Side-chain requirements at a helix and loop site of a bacterial methyltransferase

A loop proline, lying just ahead of an arginine-bearing helix, was the most distinctive residue of the site studied here. The target was a bacterial methylated-DNA--protein-cysteine methyltransferase, a DNA repair protein, and the binder was a helical miniprotein of 84 residues. All structures and binding outcomes were computed, and none was measured.

Target sequence: MTAGSFTHLDTPLGRLLLTADQDGTLTSLHCARDVPAGLREDPEPFAAAREQLDAYFAGELRAFRLPLRAPGTEFRRRVWAALDEVPYGSTLTYGELAARIGAPRAAVRAVGGALGANPLLIVRPCHRVIGADGSLTGYAGGLDRKIRLLTLEGALRG

Starting binder sequence: SLKELFLEFDEEDIEELIELAEDHDEVRAVYKDYLEFLKEFKGKGTKKAYEIFFEAIEEMMEDFNEEDLELFFKLIEKVKKRKR

The binder's third helix lay against target Pro104, Arg105, Ala106 and Arg109. Its fourth helix shared the proline and extended over target Phe75, with acidic side chains meeting Arg76 and Arg78. Each design was made from, and compared with, the best so far, here called the incumbent.

The first design carried Asp33Ala, and predicted binding held. A salt bridge to target Arg109 gave way to a glancing contact with Ala106, suggesting that this charge pair contributed little. The starting design remained the incumbent.

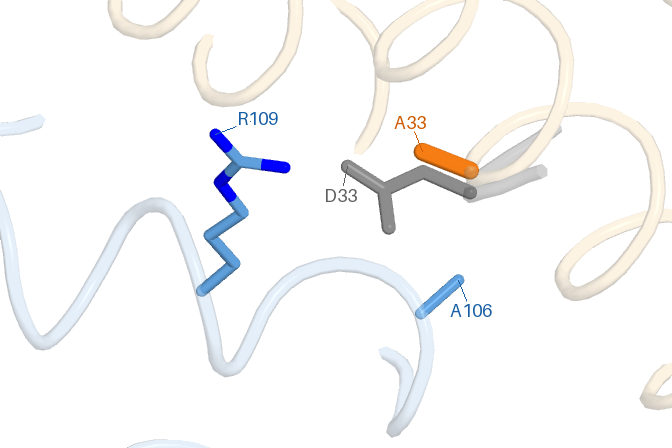
Asp33Ala near target Ala106 and Arg109, with the old side chain gray, the new one orange and target residues blue. Here and below, any dashes link polar atoms that lie close in one sampled model; the description keeps to bonds found in a majority of the models.

Ile14Val, Phe41Tyr and Lys48Glu were made together, with no change in predicted binding. Binder position 14 lay away from the interface, tyrosine rested on target Pro104 as phenylalanine had, and position 48 lost only a marginal contact with target Ile101. None was retained.

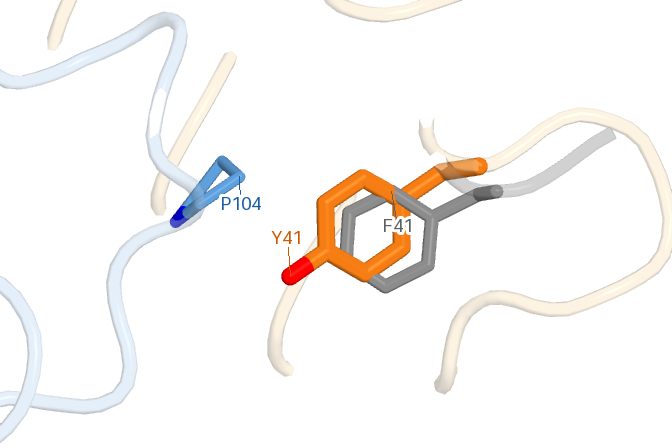
Phe41Tyr beside target Pro104.

Given Phe37Trp, the model expected diminished binding. The indole still lay against target Pro104, but binder Glu40 lost its hydrogen bond to the backbone of target Ala106. The larger ring may have disturbed the local fit, and Phe37 was kept.

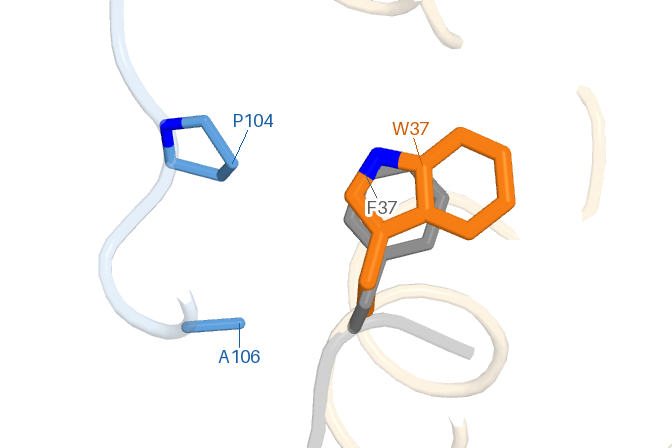
Phe37Trp with target Pro104 and Ala106.

For Ala56Glu, predicted binding worsened sharply. The alanine had sat against target Phe75, whereas the variant could not be placed reliably on the target. A long, charged side chain was probably hard to accommodate against this nonpolar surface.

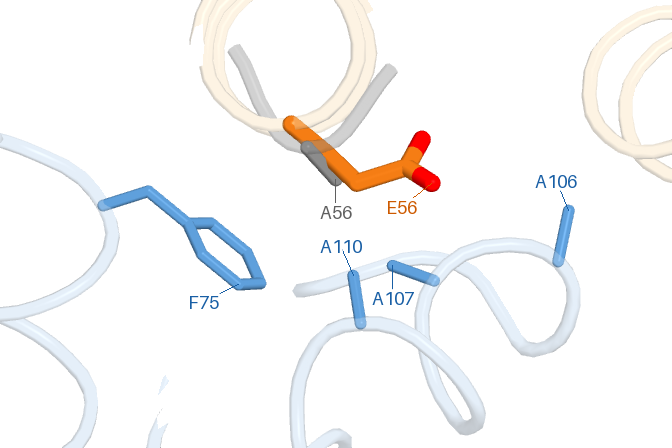
Ala56Glu with target Phe75, Ala106, Ala107 and Ala110.

Ala56Trp was then introduced, and the outcome was a steep decline in predicted binding. Again no dependable bound arrangement emerged. Since a hydrophobic replacement fared as poorly as a charged one, lack of room beside target Phe75 was the likeliest common cause. Ala56 stayed.

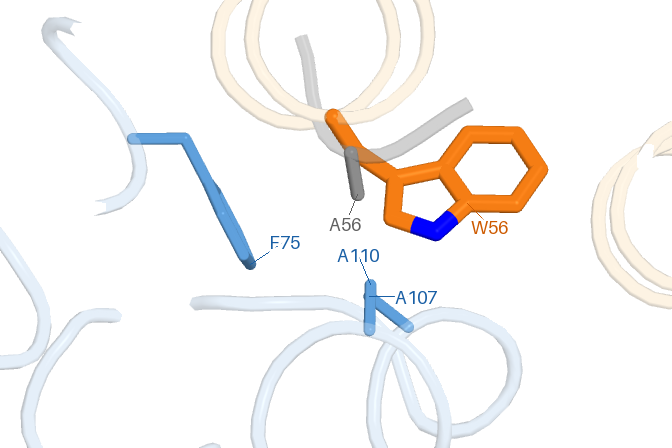
Ala56Trp with target Phe75, Ala107 and Ala110.

With Phe53Tyr, the model expected greatly diminished binding. The ring still met target Pro104 and Ala106, so the contacts did not explain the loss. The added hydroxyl may have been crowded or left without a polar partner, and the substitution was discarded.

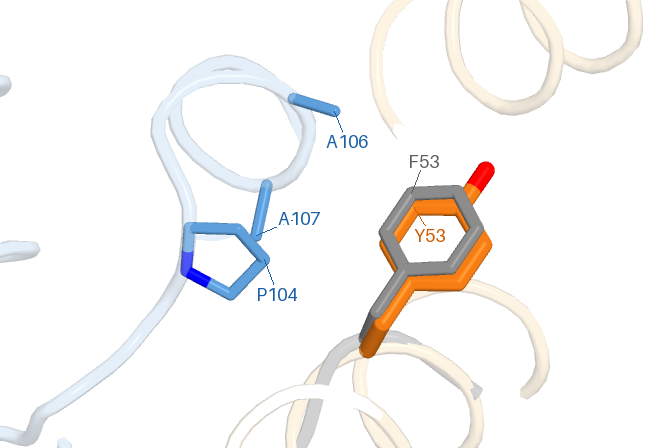
Phe53Tyr with target Pro104, Ala106 and Ala107.

The next design carried Ile52Tyr, and predicted binding worsened. Isoleucine had nestled among target Phe75, Arg78, Gly102 and Ala103. Tyrosine gained a hydrogen bond to the backbone of target Ile101 but left Phe75, apparently a poor exchange for that nonpolar contact. The incumbent stood.

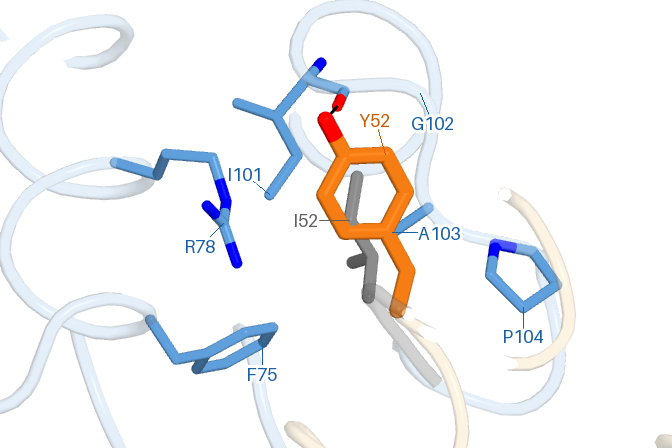
Ile52Tyr among target Phe75, Arg78 and Ile101 to Pro104.

Glu26Pro, Glu40Asp and Phe41Ser were combined, and predicted binding was essentially unchanged. Binder position 26 made no lasting contact. The shorter acid at 40 kept the salt bridge to target Arg105 but lost its packing and backbone hydrogen bonds, while Ser41 no longer reached target Pro104. A new salt bridge from binder Glu36 to Arg105 may have compensated. The set was not carried forward.

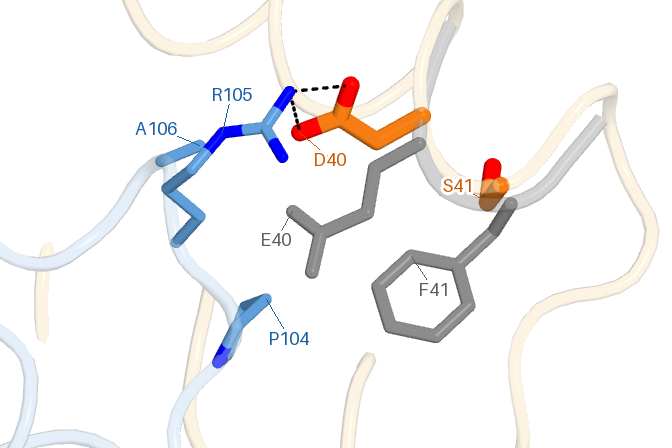
Glu40Asp and Phe41Ser with target Pro104, Arg105 and Ala106.

Given Ile52Pro, Ala56His and Glu59Arg, the model expected much weaker binding and found no convincing pose. All three original residues had touched target Phe75. Proline could have distorted the helix, histidine crowded position 56, and arginine repelled target Arg76, but these effects could not be separated. All were discarded.

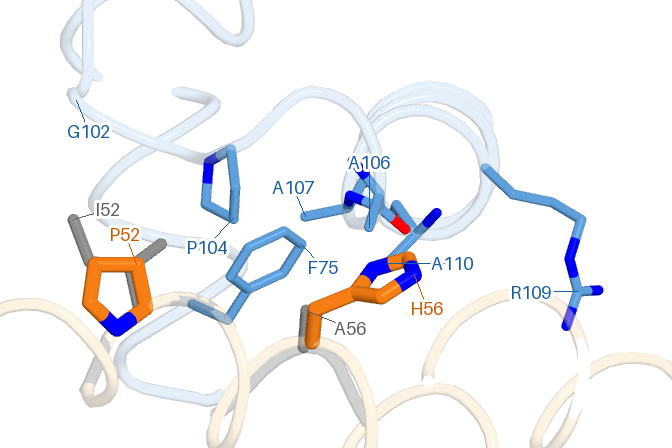
Ile52Pro and Ala56His laid onto the earlier design's pose, with target residues including Phe75, Pro104 and Ala107.

For Phe53Leu, predicted binding held. Leucine kept target Pro104 and lost Ala106, while binder Ile52 gained contact with the proline. An aromatic ring therefore seemed unnecessary at position 53, although the incumbent was not displaced.

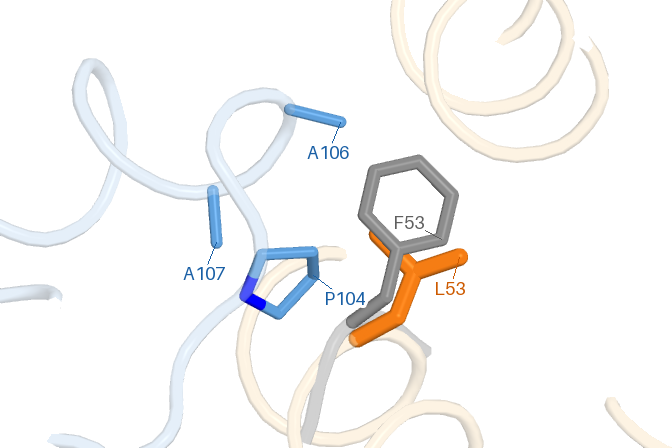
Phe53Leu with target Pro104, Ala106 and Ala107.

Phe53Met was made at the same position, and the outcome was an improvement in predicted binding. Methionine preserved the contacts with target Pro104 and Ala106 and also reached Ala107. Its flexible, unbranched chain plausibly followed this nonpolar surface better than leucine or either ring. Binder Ala56 also met Ala107, but it had done so in neutral and poorer designs too. This design became the incumbent.

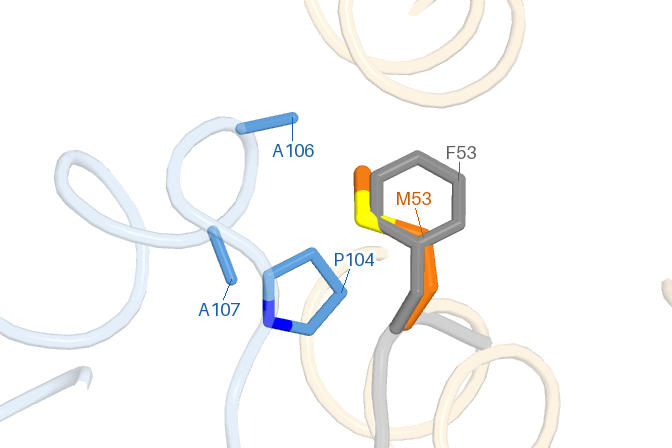
Phe53Met with target Pro104, Ala106 and Ala107.

With Glu51Arg, the model expected unaltered binding. A salt bridge to target Arg78 was replaced by two positive charges in proximity, a change perhaps softened by solvent at the interface edge. Glu51 was kept.

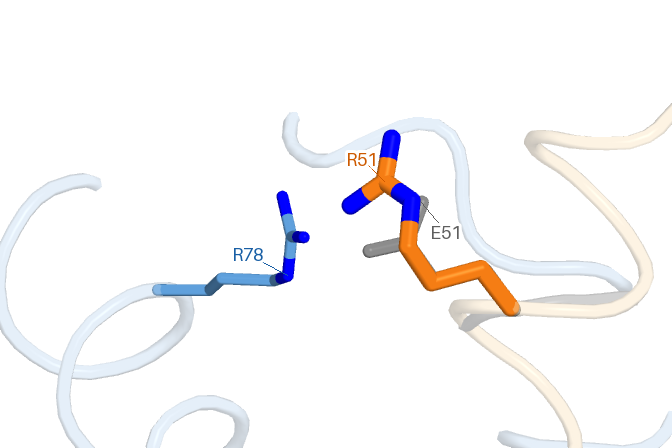
Glu51Arg beside target Arg78.

The next design carried Glu59Asp, and predicted binding improved. Aspartate kept the hydrogen bond to target Thr73, the salt bridge to Arg76 and the contact with Phe75, while trading packing on Ala110 for packing on Thr73. The shorter chain may have held these polar interactions with less loss of freedom. Although binder Ala56 parted from target Ala107, and binder Met60 from target Arg109, this design became the incumbent.

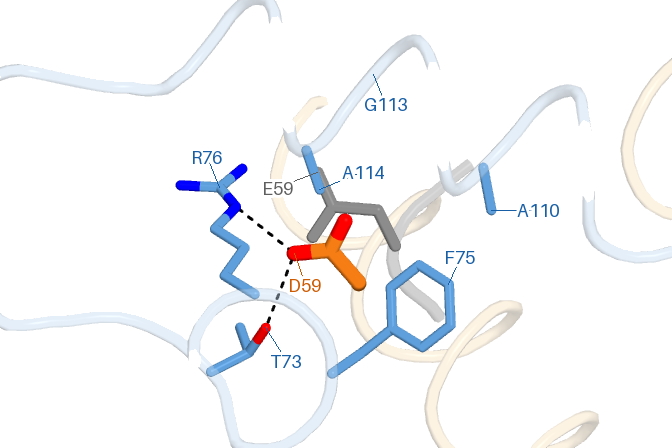
Glu59Asp with target residues including Thr73, Phe75, Arg76 and Ala110.

Phe41Tyr was then introduced alone, with no change in predicted binding. Either ring lay on target Pro104, and the hydroxyl seemed harmless here, in contrast to position 53. It was not adopted.

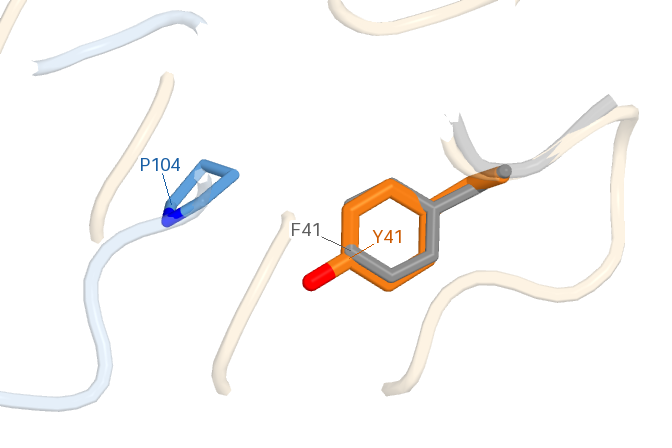
Phe41Tyr against target Pro104.

Given Lys48Met, the model expected unaltered binding. The side chain exchanged a faint contact with target Ile101 for an equally faint one with Arg78, probably too peripheral for added hydrophobicity to matter. Lys48 remained.

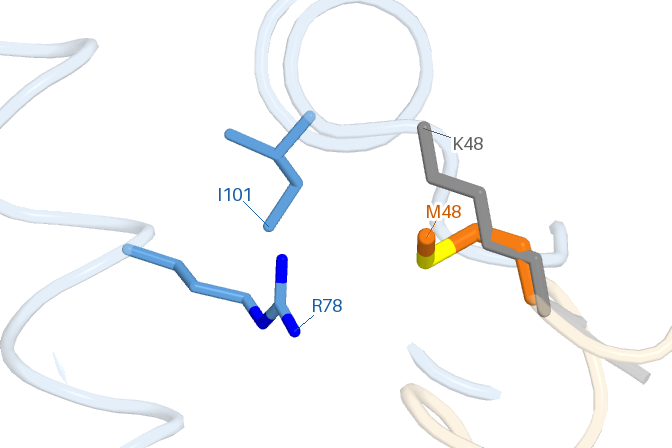
Lys48Met near target Arg78 and Ile101.

For Phe41Tyr, Glu55Met and Ile76Val together, predicted binding held. Tyr41 stayed on target Pro104, and binder position 76 lay outside the interface. Met55 still packed against target Glu74, Phe75 and Arg78, shedding both a salt bridge to Arg78 and an unfavorable approach to Glu74, effects that may have cancelled. Binder Glu51 and Ile52 also lost their interactions with Arg78. The incumbent was retained.

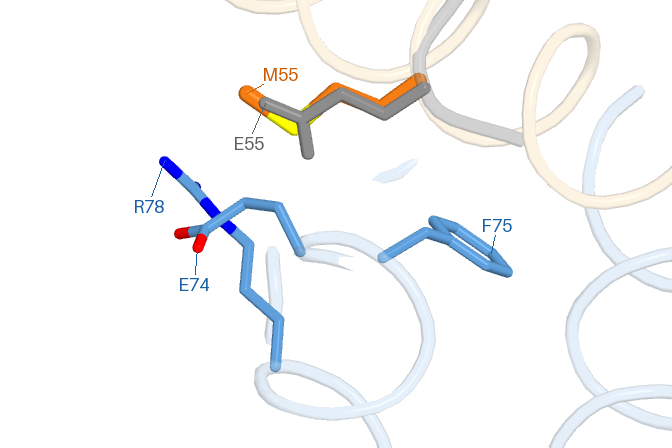
Glu55Met with target Glu74, Phe75 and Arg78.

Ala29Leu, Phe41Val and Ile52Val were made together, and the outcome was an improvement in predicted binding. Leucine packed against target Arg109, which alanine had only grazed, and Val41 withdrew from target Pro104. Val52 kept the isoleucine's contacts with target Phe75, Arg78, Gly102 and Ala103. The new packing on the arginine was a plausible contributor, but no substitution was tested alone. All three were carried forward.

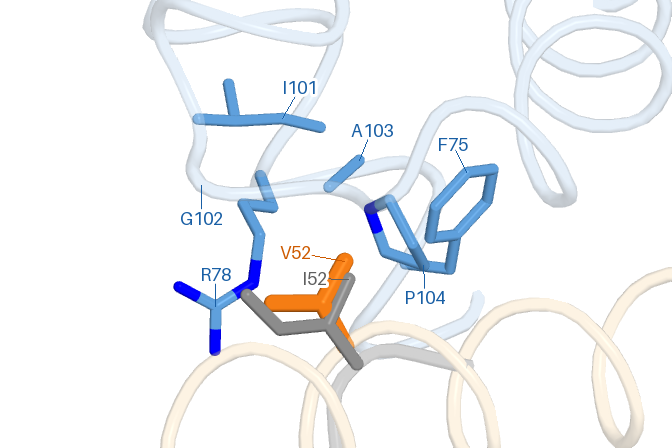
Ile52Val among target Phe75, Arg78 and Ile101 to Pro104.

This design was the best overall, combining Ala29Leu, Phe41Val, Ile52Val, Phe53Met and Glu59Asp. Its interface was modelled with confidence, and its predicted binding was far better than that of the starting design.

Final binder sequence: SLKELFLEFDEEDIEELIELAEDHDEVRLVYKDYLEFLKEVKGKGTKKAYEVMFEAIEDMMEDFNEEDLELFFKLIEKVKKRKR

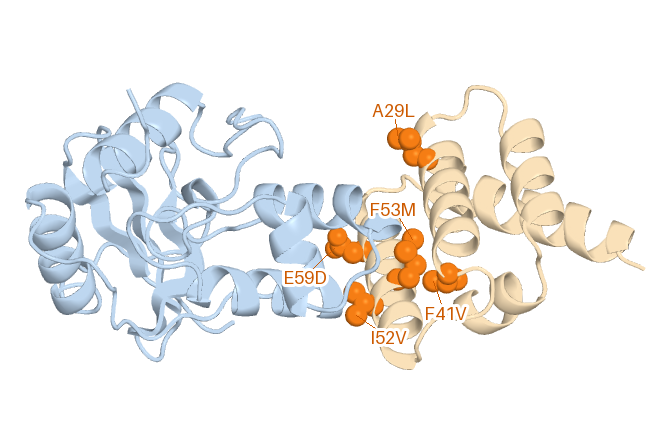
The final complex, with the target pale blue, the binder pale orange and side chains that differ from the start as orange spheres.

Taken together, the predictions favored a close-fitting nonpolar core over target Phe75 and the stretch from Gly102 to Ala107. On the binder, this meant alanine at 56, a compact aliphatic residue such as valine or isoleucine at 52, flexible methionine at 53 and phenylalanine at 37. Beside this core they favored a short acid at 59, facing target Thr73 and Arg76. Glu40 and Leu29 served target Arg105 and Arg109 in the best design, though their separate contributions were unresolved. Binder positions 33, 41, 48, 51 and 55 appeared tolerant, and their salt bridges, where present, seemed dispensable. What the predictions disfavored was added bulk in the core: glutamate or tryptophan at 56, tyrosine at 52 or 53, and tryptophan at 37.